# Editing an antibody against a helix-turn-helix regulator

The surface this antibody covers has two neighbouring parts: a helical face bearing aromatic and charged side chains, and a short loop with the helix ends that flank it. It belongs to a helix-turn-helix transcriptional regulator from Alphaproteobacteria. The binder is an Fv, whose light chain lies mainly over the helical face and whose heavy chain lies over the loop.

Target sequence: MSELERSQQPESGPARNEGDVTLSPRQTECLFWVQEGKSSRDIGVILGVSHRIVERHVFRACQKLGVKTRLQAVIRARTLGIISDPPRSDRRPRYT

Starting design: VH: QVQLQQSDAELVKPGASVKISCKASGYTFTDYGIHWVKQKPEQGLEWIGYIQPDNSITKYNEKFKGKATLTADKSSSTAYMQLNSLTSEDSAVYFCKMHGGGYWGQGTTLTVSS VL: DIVMTQSQKFMSTSLGNRVSVTCKASQNIYFFLAWFQQKPGQSPKTLIYSASNRHSGVPDRFTGSGSGTDFTLTINNVQSEDLAEYFCQQSYSFPLTFGGGTKLEIK

All structures and changes in binding here come from computational modelling, not from measurement. Binder residues carry H: or L: for the heavy or light chain, target residues have no prefix, and numbering is sequential along each chain. Each candidate is made from, and compared with, the best design so far, called the parent.

## H to A at position L:55

L:H55, in CDR-L2, has no lasting contact with the target. Per the model, replacing it with alanine probably does not alter affinity. The alanine makes no steady contact either, and although the hydrogen bond from the H:G100 backbone to R26 disappears, no net cost shows. The starting design remains the parent.

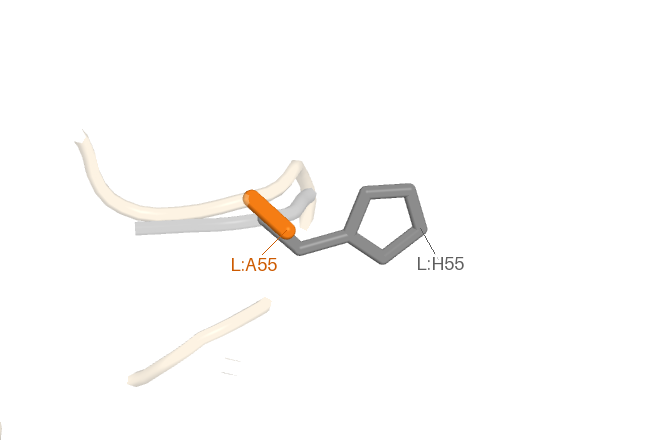
H to A at position L:55, with the old side chain gray and the new one orange; target residues, blue in the close-ups, are too distant to appear here. Only one of the repeated predictions is pictured each time, with dashes for its possible hydrogen bonds; the text counts only contacts that most of the models share.

## H to T at position H:99

H:H99, in CDR-H3, hydrogen-bonds to the backbone of L47 and rests against L47 and G48. The threonine variant is predicted to engage the target more strongly than the parent does. H:T99 moves the hydrogen bond to the backbone of G48 and stays in contact with that residue. Glycine leaves the backbone exposed, so a short polar side chain may fit here more comfortably than a ring. This candidate becomes the parent.

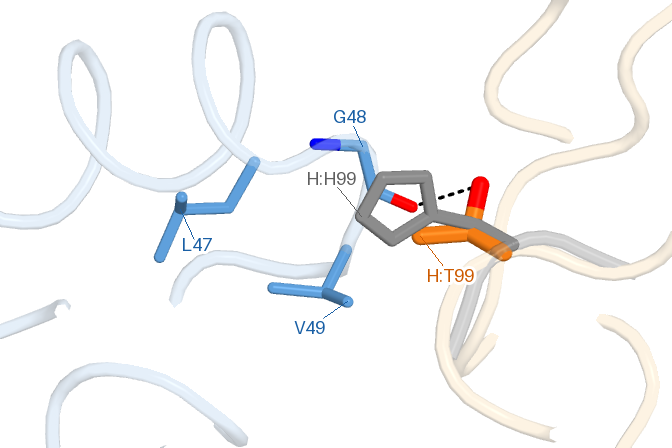
H to T at position H:99, beside L47, G48 and V49.

## F to M at position L:31 and Y to R at position L:92

L:F31 lies against T28, E29 and F32, while L:Y92 meets F32 and W33. With both replaced, predicted binding goes down sharply. The methionine keeps the same neighbours, but the arginine touches only W33, and the binder shifts on the target. Removing two rings from around the target's F32 probably loosens the fit, though this candidate cannot divide the blame. Neither edit is kept.

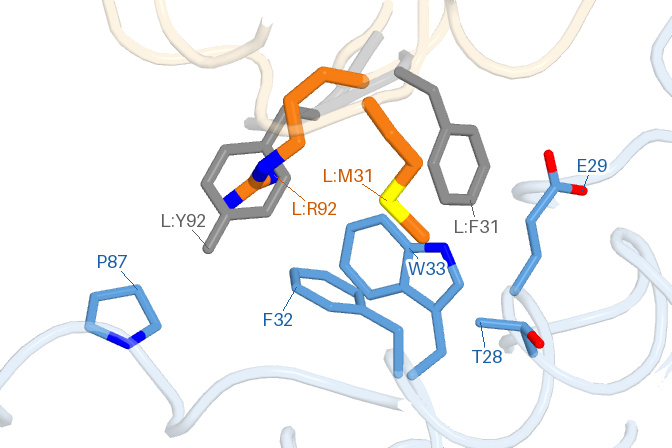
F to M at position L:31 and Y to R at position L:92, with T28, E29, F32, W33 and P87.

## N to A at position L:53

L:N53, in CDR-L2, sits against P25. In the alanine variant, the modelled association is stronger than in the parent. L:A53 still touches P25, so the contacts alone do not explain the gain. Plausibly, a methyl group suits the nonpolar proline ring better than an amide that must give up water to approach it. The edit is carried forward alongside H:T99.

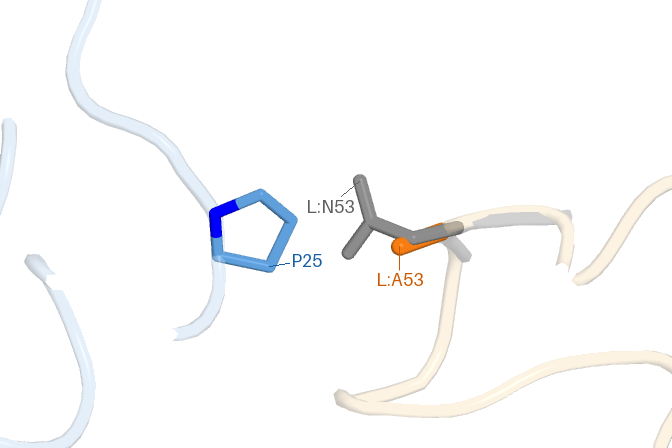
N to A at position L:53, next to P25.

## I to V at position H:57 and T to W at position H:99

H:I57 leans on V45, and H:T99 hydrogen-bonds to the G48 backbone. Per the model, these edits together probably lower affinity by a large amount. The shorter valine only grazes V45, while the tryptophan returns to histidine's pattern, bonding to the L47 backbone and touching L47 and G48. H:Q52 gains a hydrogen bond to the V49 backbone. Lost nonpolar contact, crowding at the loop, or both could account for the drop. The parent stands.

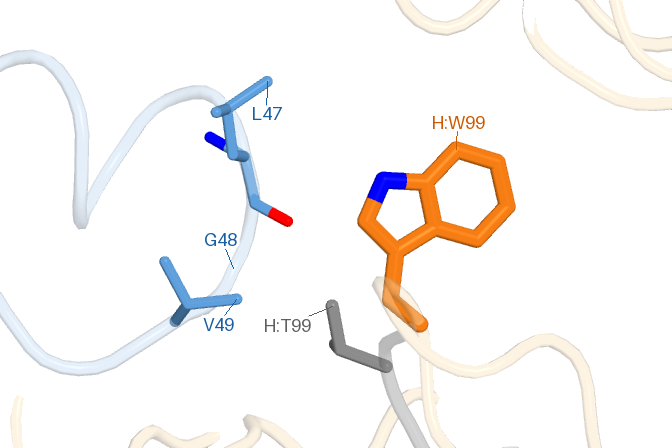
T to W at position H:99, with L47, G48 and V49.

## Y to N at position L:30

L:Y30, in CDR-L1, spans F32 and the loop residue P87. The asparagine variant is expected to hold the target less strongly than the parent does. It retains F32 but no longer reaches P87, which suggests that the length and flat surface of the tyrosine are useful here. The edit is dropped.

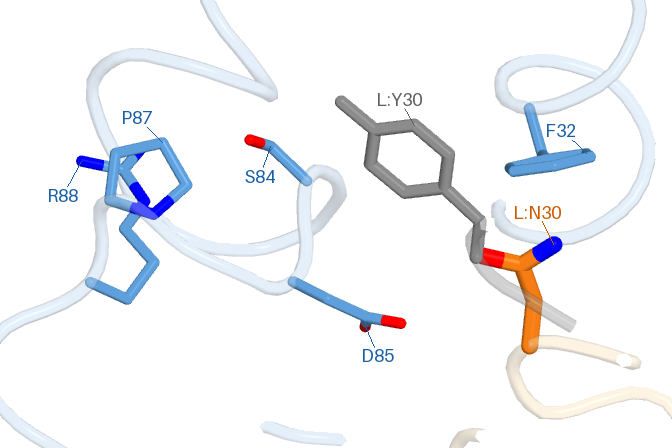
Y to N at position L:30, with F32, S84, D85, P87 and R88.

## F to Y at position L:32

L:F32 nestles against E29, F32 and W33 on the helical face. With tyrosine in its place, predicted binding falls steeply. The model cannot place this candidate on the target reliably, so there are no new contacts to interpret. One possibility is that the site has no room, or no partner, for the added hydroxyl. Phenylalanine stays.

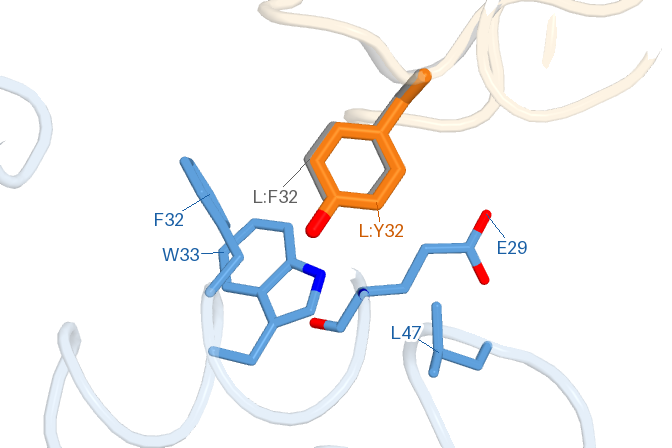
F to Y at position L:32, with the variant laid onto the parent's pose beside E29, F32, W33 and L47.

## G to P at position H:101

H:G101, in CDR-H3, makes no persistent target contact. In the proline variant, the computed interaction is about as strong as in the parent. The proline also stays clear of the target. Proline restricts backbone motion, but any stiffening brings no evident benefit here, and the parent is unchanged.

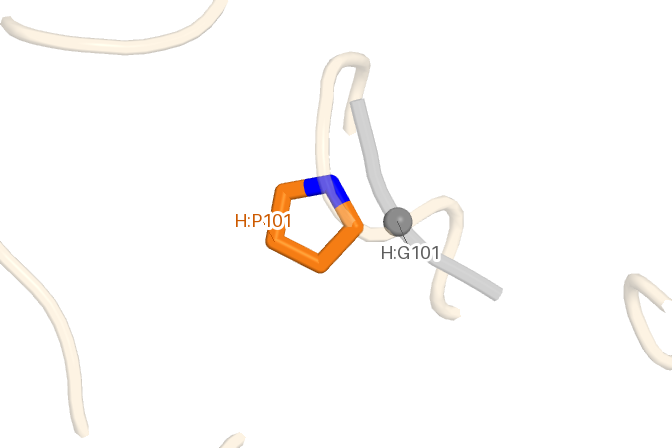
G to P at position H:101, with no target residue near enough to draw.

## Y to R at position L:92

This time L:Y92, which touches F32 and W33, is edited alone. Per the model, arginine probably lowers affinity. It again keeps W33 and loses F32, so a flexible, charged chain seems a poor substitute for a ring that meets both aromatics. The earlier paired edit cost more, hinting that L:M31 also hurt, although the parents differ. Tyrosine is retained.

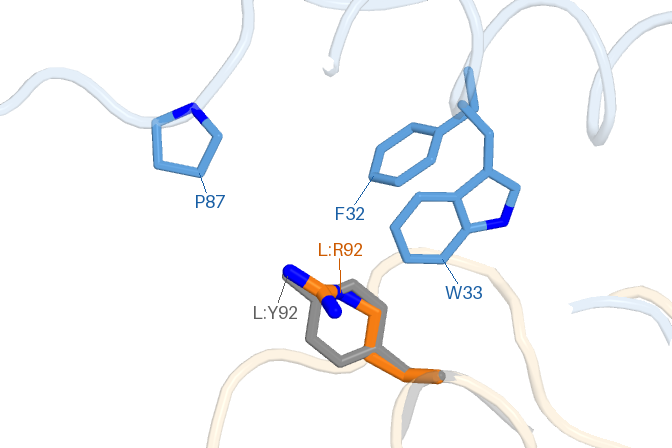
Y to R at position L:92, with F32, W33 and P87.

## Y to F at position L:92

This edit removes only the hydroxyl from the ring that meets F32 and W33. The variant is predicted to engage the target about as strongly as the parent does. Both contacts survive, the binder settles differently, and H:Q52 picks up a hydrogen bond to the V49 backbone. Together with the arginine result, this suggests that the ring matters and the hydroxyl is dispensable. The parent stays.

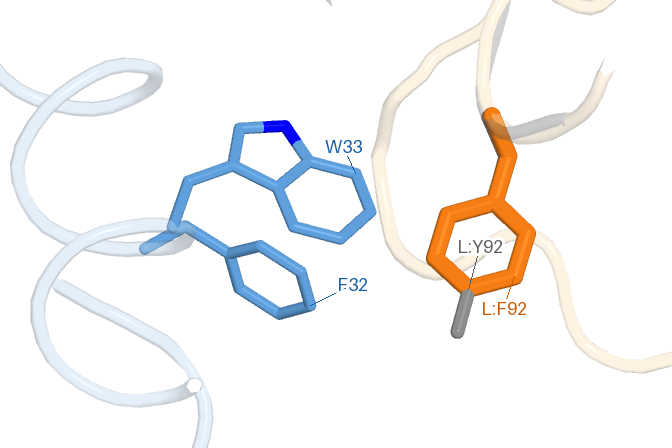
Y to F at position L:92, with the parent laid onto the new pose near F32 and W33.

## D to V at position H:31

H:D31, in CDR-H1, forms a salt bridge with R52, touches I53 and shares a backbone-to-backbone hydrogen bond with S50. With valine, modelled binding goes down a long way. The backbone bond and the I53 contact persist, and H:Y50 gains contact with V45, but the salt bridge is gone. That charge pair is therefore likely to be the aspartate's main contribution. The edit is discarded.

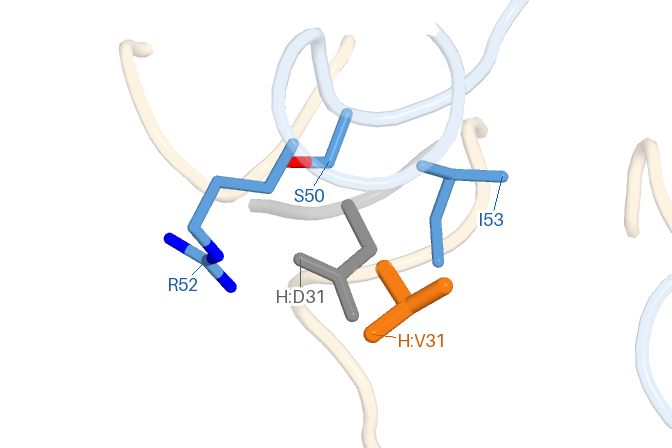
D to V at position H:31, with S50, R52 and I53.

## F to W at position L:32

Here the phenylalanine against E29, F32 and W33 gives way to a larger ring system. In this variant, the predicted grip is far weaker than in the parent. L:W32 keeps those neighbours and reaches L47 too, but L:F31 loses T28. The extra bulk may displace the adjacent ring, a reminder that a new contact need not mean a better fit. The parent is kept.

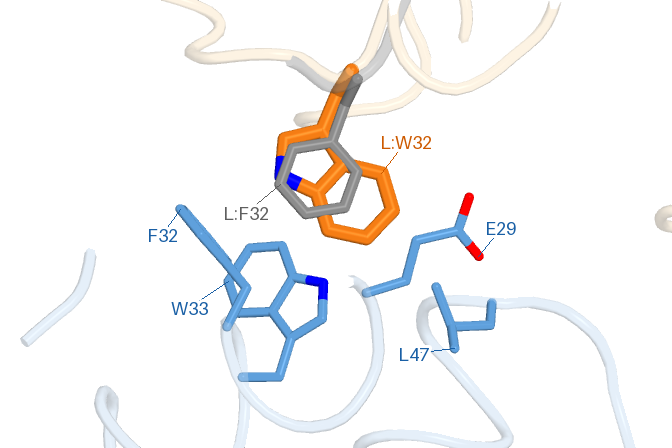
F to W at position L:32, with the parent laid onto the new pose near E29, F32, W33 and L47.

## S to Y at position L:50

L:S50, in CDR-L2, hydrogen-bonds to E29. Per the model, tyrosine here probably cuts affinity severely. Its ring lies against P25, T28 and E29, but the hydrogen bond is lost, and L:F31 parts from T28, E29 and F32. H:Q52 gains a bond to the V49 backbone. The tyrosine appears to crowd out L:F31 while giving up the serine's polar contact. Serine stays.

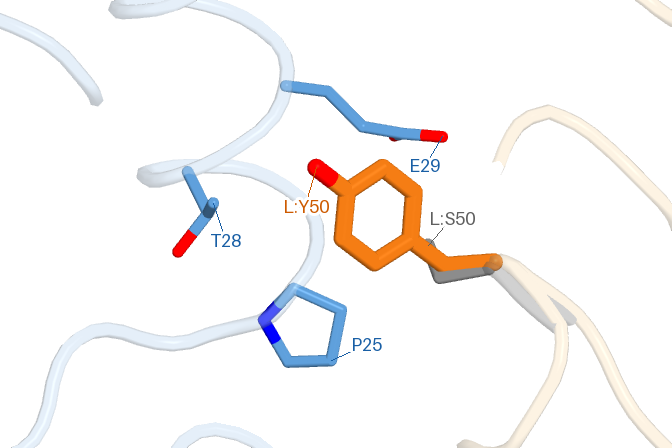
S to Y at position L:50, with the parent laid onto the new pose near P25, T28 and E29.

## Y to F at position L:49

L:Y49 is a framework residue resting on P25 and R26. The phenylalanine variant is expected to bind about as strongly as the parent does. It touches the same residues, so the hydroxyl seems to add little. The edit is not adopted.

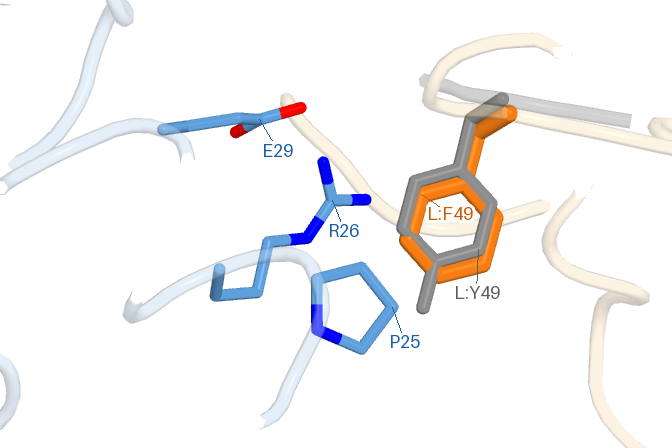
Y to F at position L:49, with P25, R26 and E29.

## Q to L at position H:52 and H to A at position L:55

H:Q52, in CDR-H2, touches V49, while L:H55 has no steady target contact. With both edits, predicted binding goes up. H:L52 covers S50 as well as V49, and L:A55 remains out of contact. The alanine made no clear difference alone in the starting design, so leucine's nonpolar surface against the loop is the likelier cause, though it is not tested separately. Both edits enter the new parent.

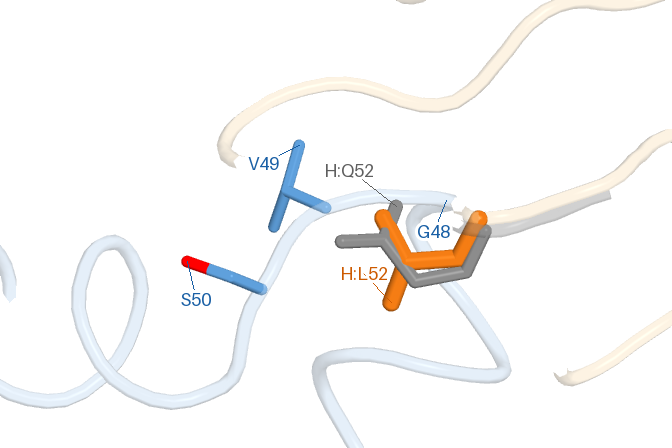
Q to L at position H:52, with the previous parent laid onto the new pose near G48, V49 and S50.

## A to G at position L:53 and F to V at position L:94

L:A53 touches P25, and L:F94, in CDR-L3, rests on I46. In the doubly edited variant, the modelled attachment is weaker than in the parent. Glycine hardly brushes P25, valine makes no steady contact, and H:K59 loses V45. Both edits remove nonpolar surface, so either or both may be responsible. Neither is carried forward.

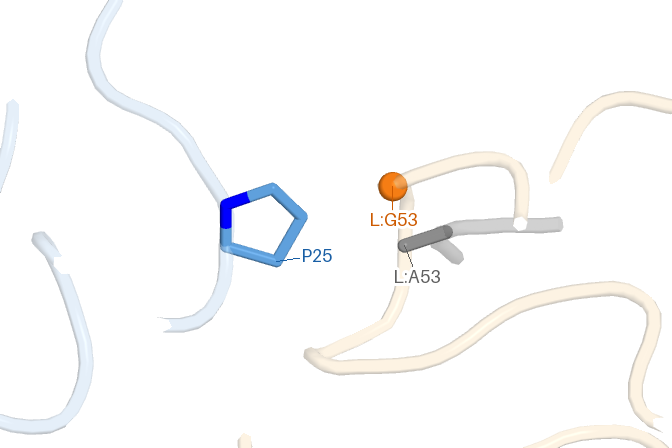
A to G at position L:53, next to P25.

## T to S at position H:30 and Y to W at position L:49

H:T30 only skims S50 and R52, while L:Y49 lies on P25 and R26. Per the model, this pair probably leaves affinity about the same. Both replacements keep their predecessors' contacts, the binder repositions, and H:D31 gains further contact with S50, including a hydrogen bond. Position L:49 seems to accept various aromatic rings, though opposing effects of the two edits could cancel. The parent stands.

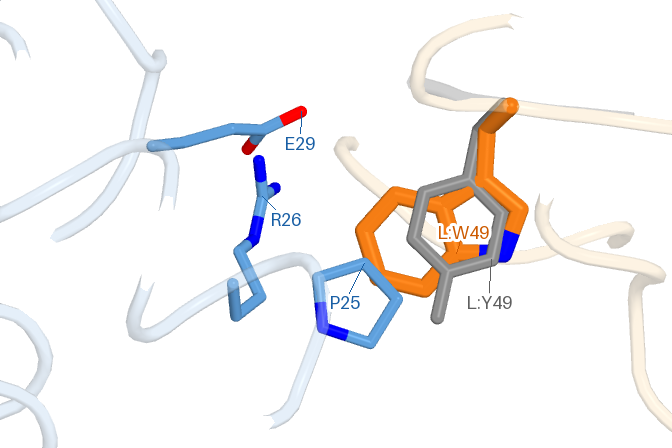
Y to W at position L:49, with P25, R26 and E29.

## F to D at position L:32

This edit puts a negative charge where phenylalanine meets E29, F32 and W33. The variant is predicted to engage the target far less strongly than the parent does. L:D32 sits near the like-charged E29 and, in a shifted pose, forms a salt bridge with the target's R92. L:S50 gains P25, but L:Y30 loses F32, and L:F31 loses T28 and F32. Repulsion and lost aromatic packing probably outweigh the new charge pair. The edit is dropped.

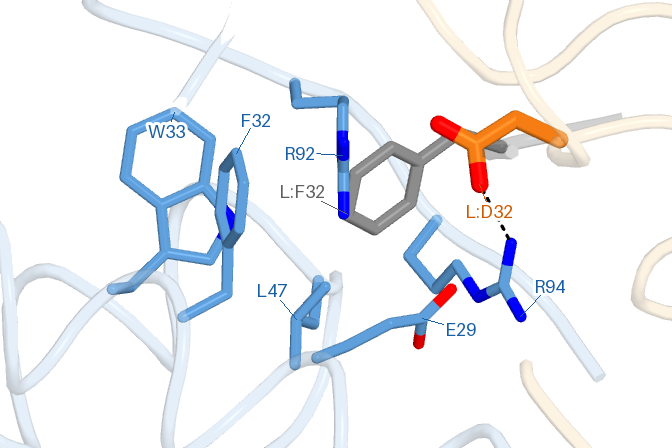
F to D at position L:32, with the target's E29, F32, W33, L47, R92 and R94.

## The final design

The best design carries H to T at position H:99, N to A at position L:53, Q to L at position H:52 and H to A at position L:55. It is predicted to bind far better than the starting design, with a confidently modelled interface.

Final sequence: VH: QVQLQQSDAELVKPGASVKISCKASGYTFTDYGIHWVKQKPEQGLEWIGYILPDNSITKYNEKFKGKATLTADKSSSTAYMQLNSLTSEDSAVYFCKMTGGGYWGQGTTLTVSS VL: DIVMTQSQKFMSTSLGNRVSVTCKASQNIYFFLAWFQQKPGQSPKTLIYSASARASGVPDRFTGSGSGTDFTLTINNVQSEDLAEYFCQQSYSFPLTFGGGTKLEIK

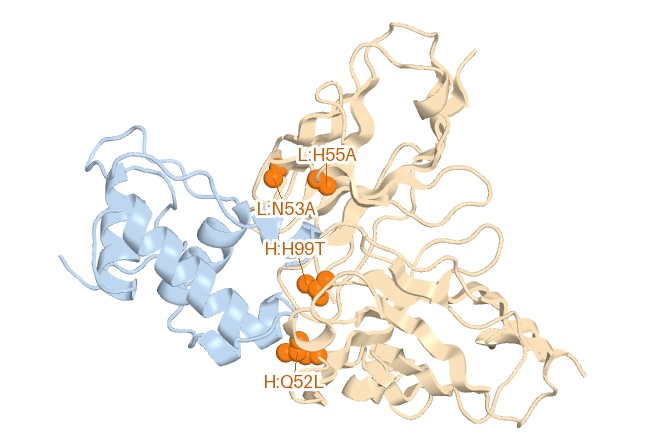
The final complex, with the target pale blue, the binder pale orange and the side chains that differ from the start as orange spheres.

## What this target wants from a binder

On the helical face, the predictions favor aromatic rings around the target's F32 and W33. L:32 is the most demanding position tested, preferring phenylalanine to tyrosine, tryptophan or aspartate. L:30 does better with tyrosine than asparagine, and L:92 accepts tyrosine or phenylalanine. Near P25, they favor alanine at L:53 and allow several aromatics at L:49, while L:50 suits a small hydrogen-bonding partner for E29.

Around the loop, they favor threonine at H:99 against the G48 backbone and aspartate at H:31 opposite R52. Evidence from paired edits, which is less certain, supports leucine at H:52 and keeping L:F31, L:F94 and H:I57.

The predictions argue against extra bulk at L:32 or L:50, a negative charge beside E29, arginine at L:92 and loss of the H:D31 salt bridge. The gains come with modest side chains that leave the aromatic cluster and that charge pair intact.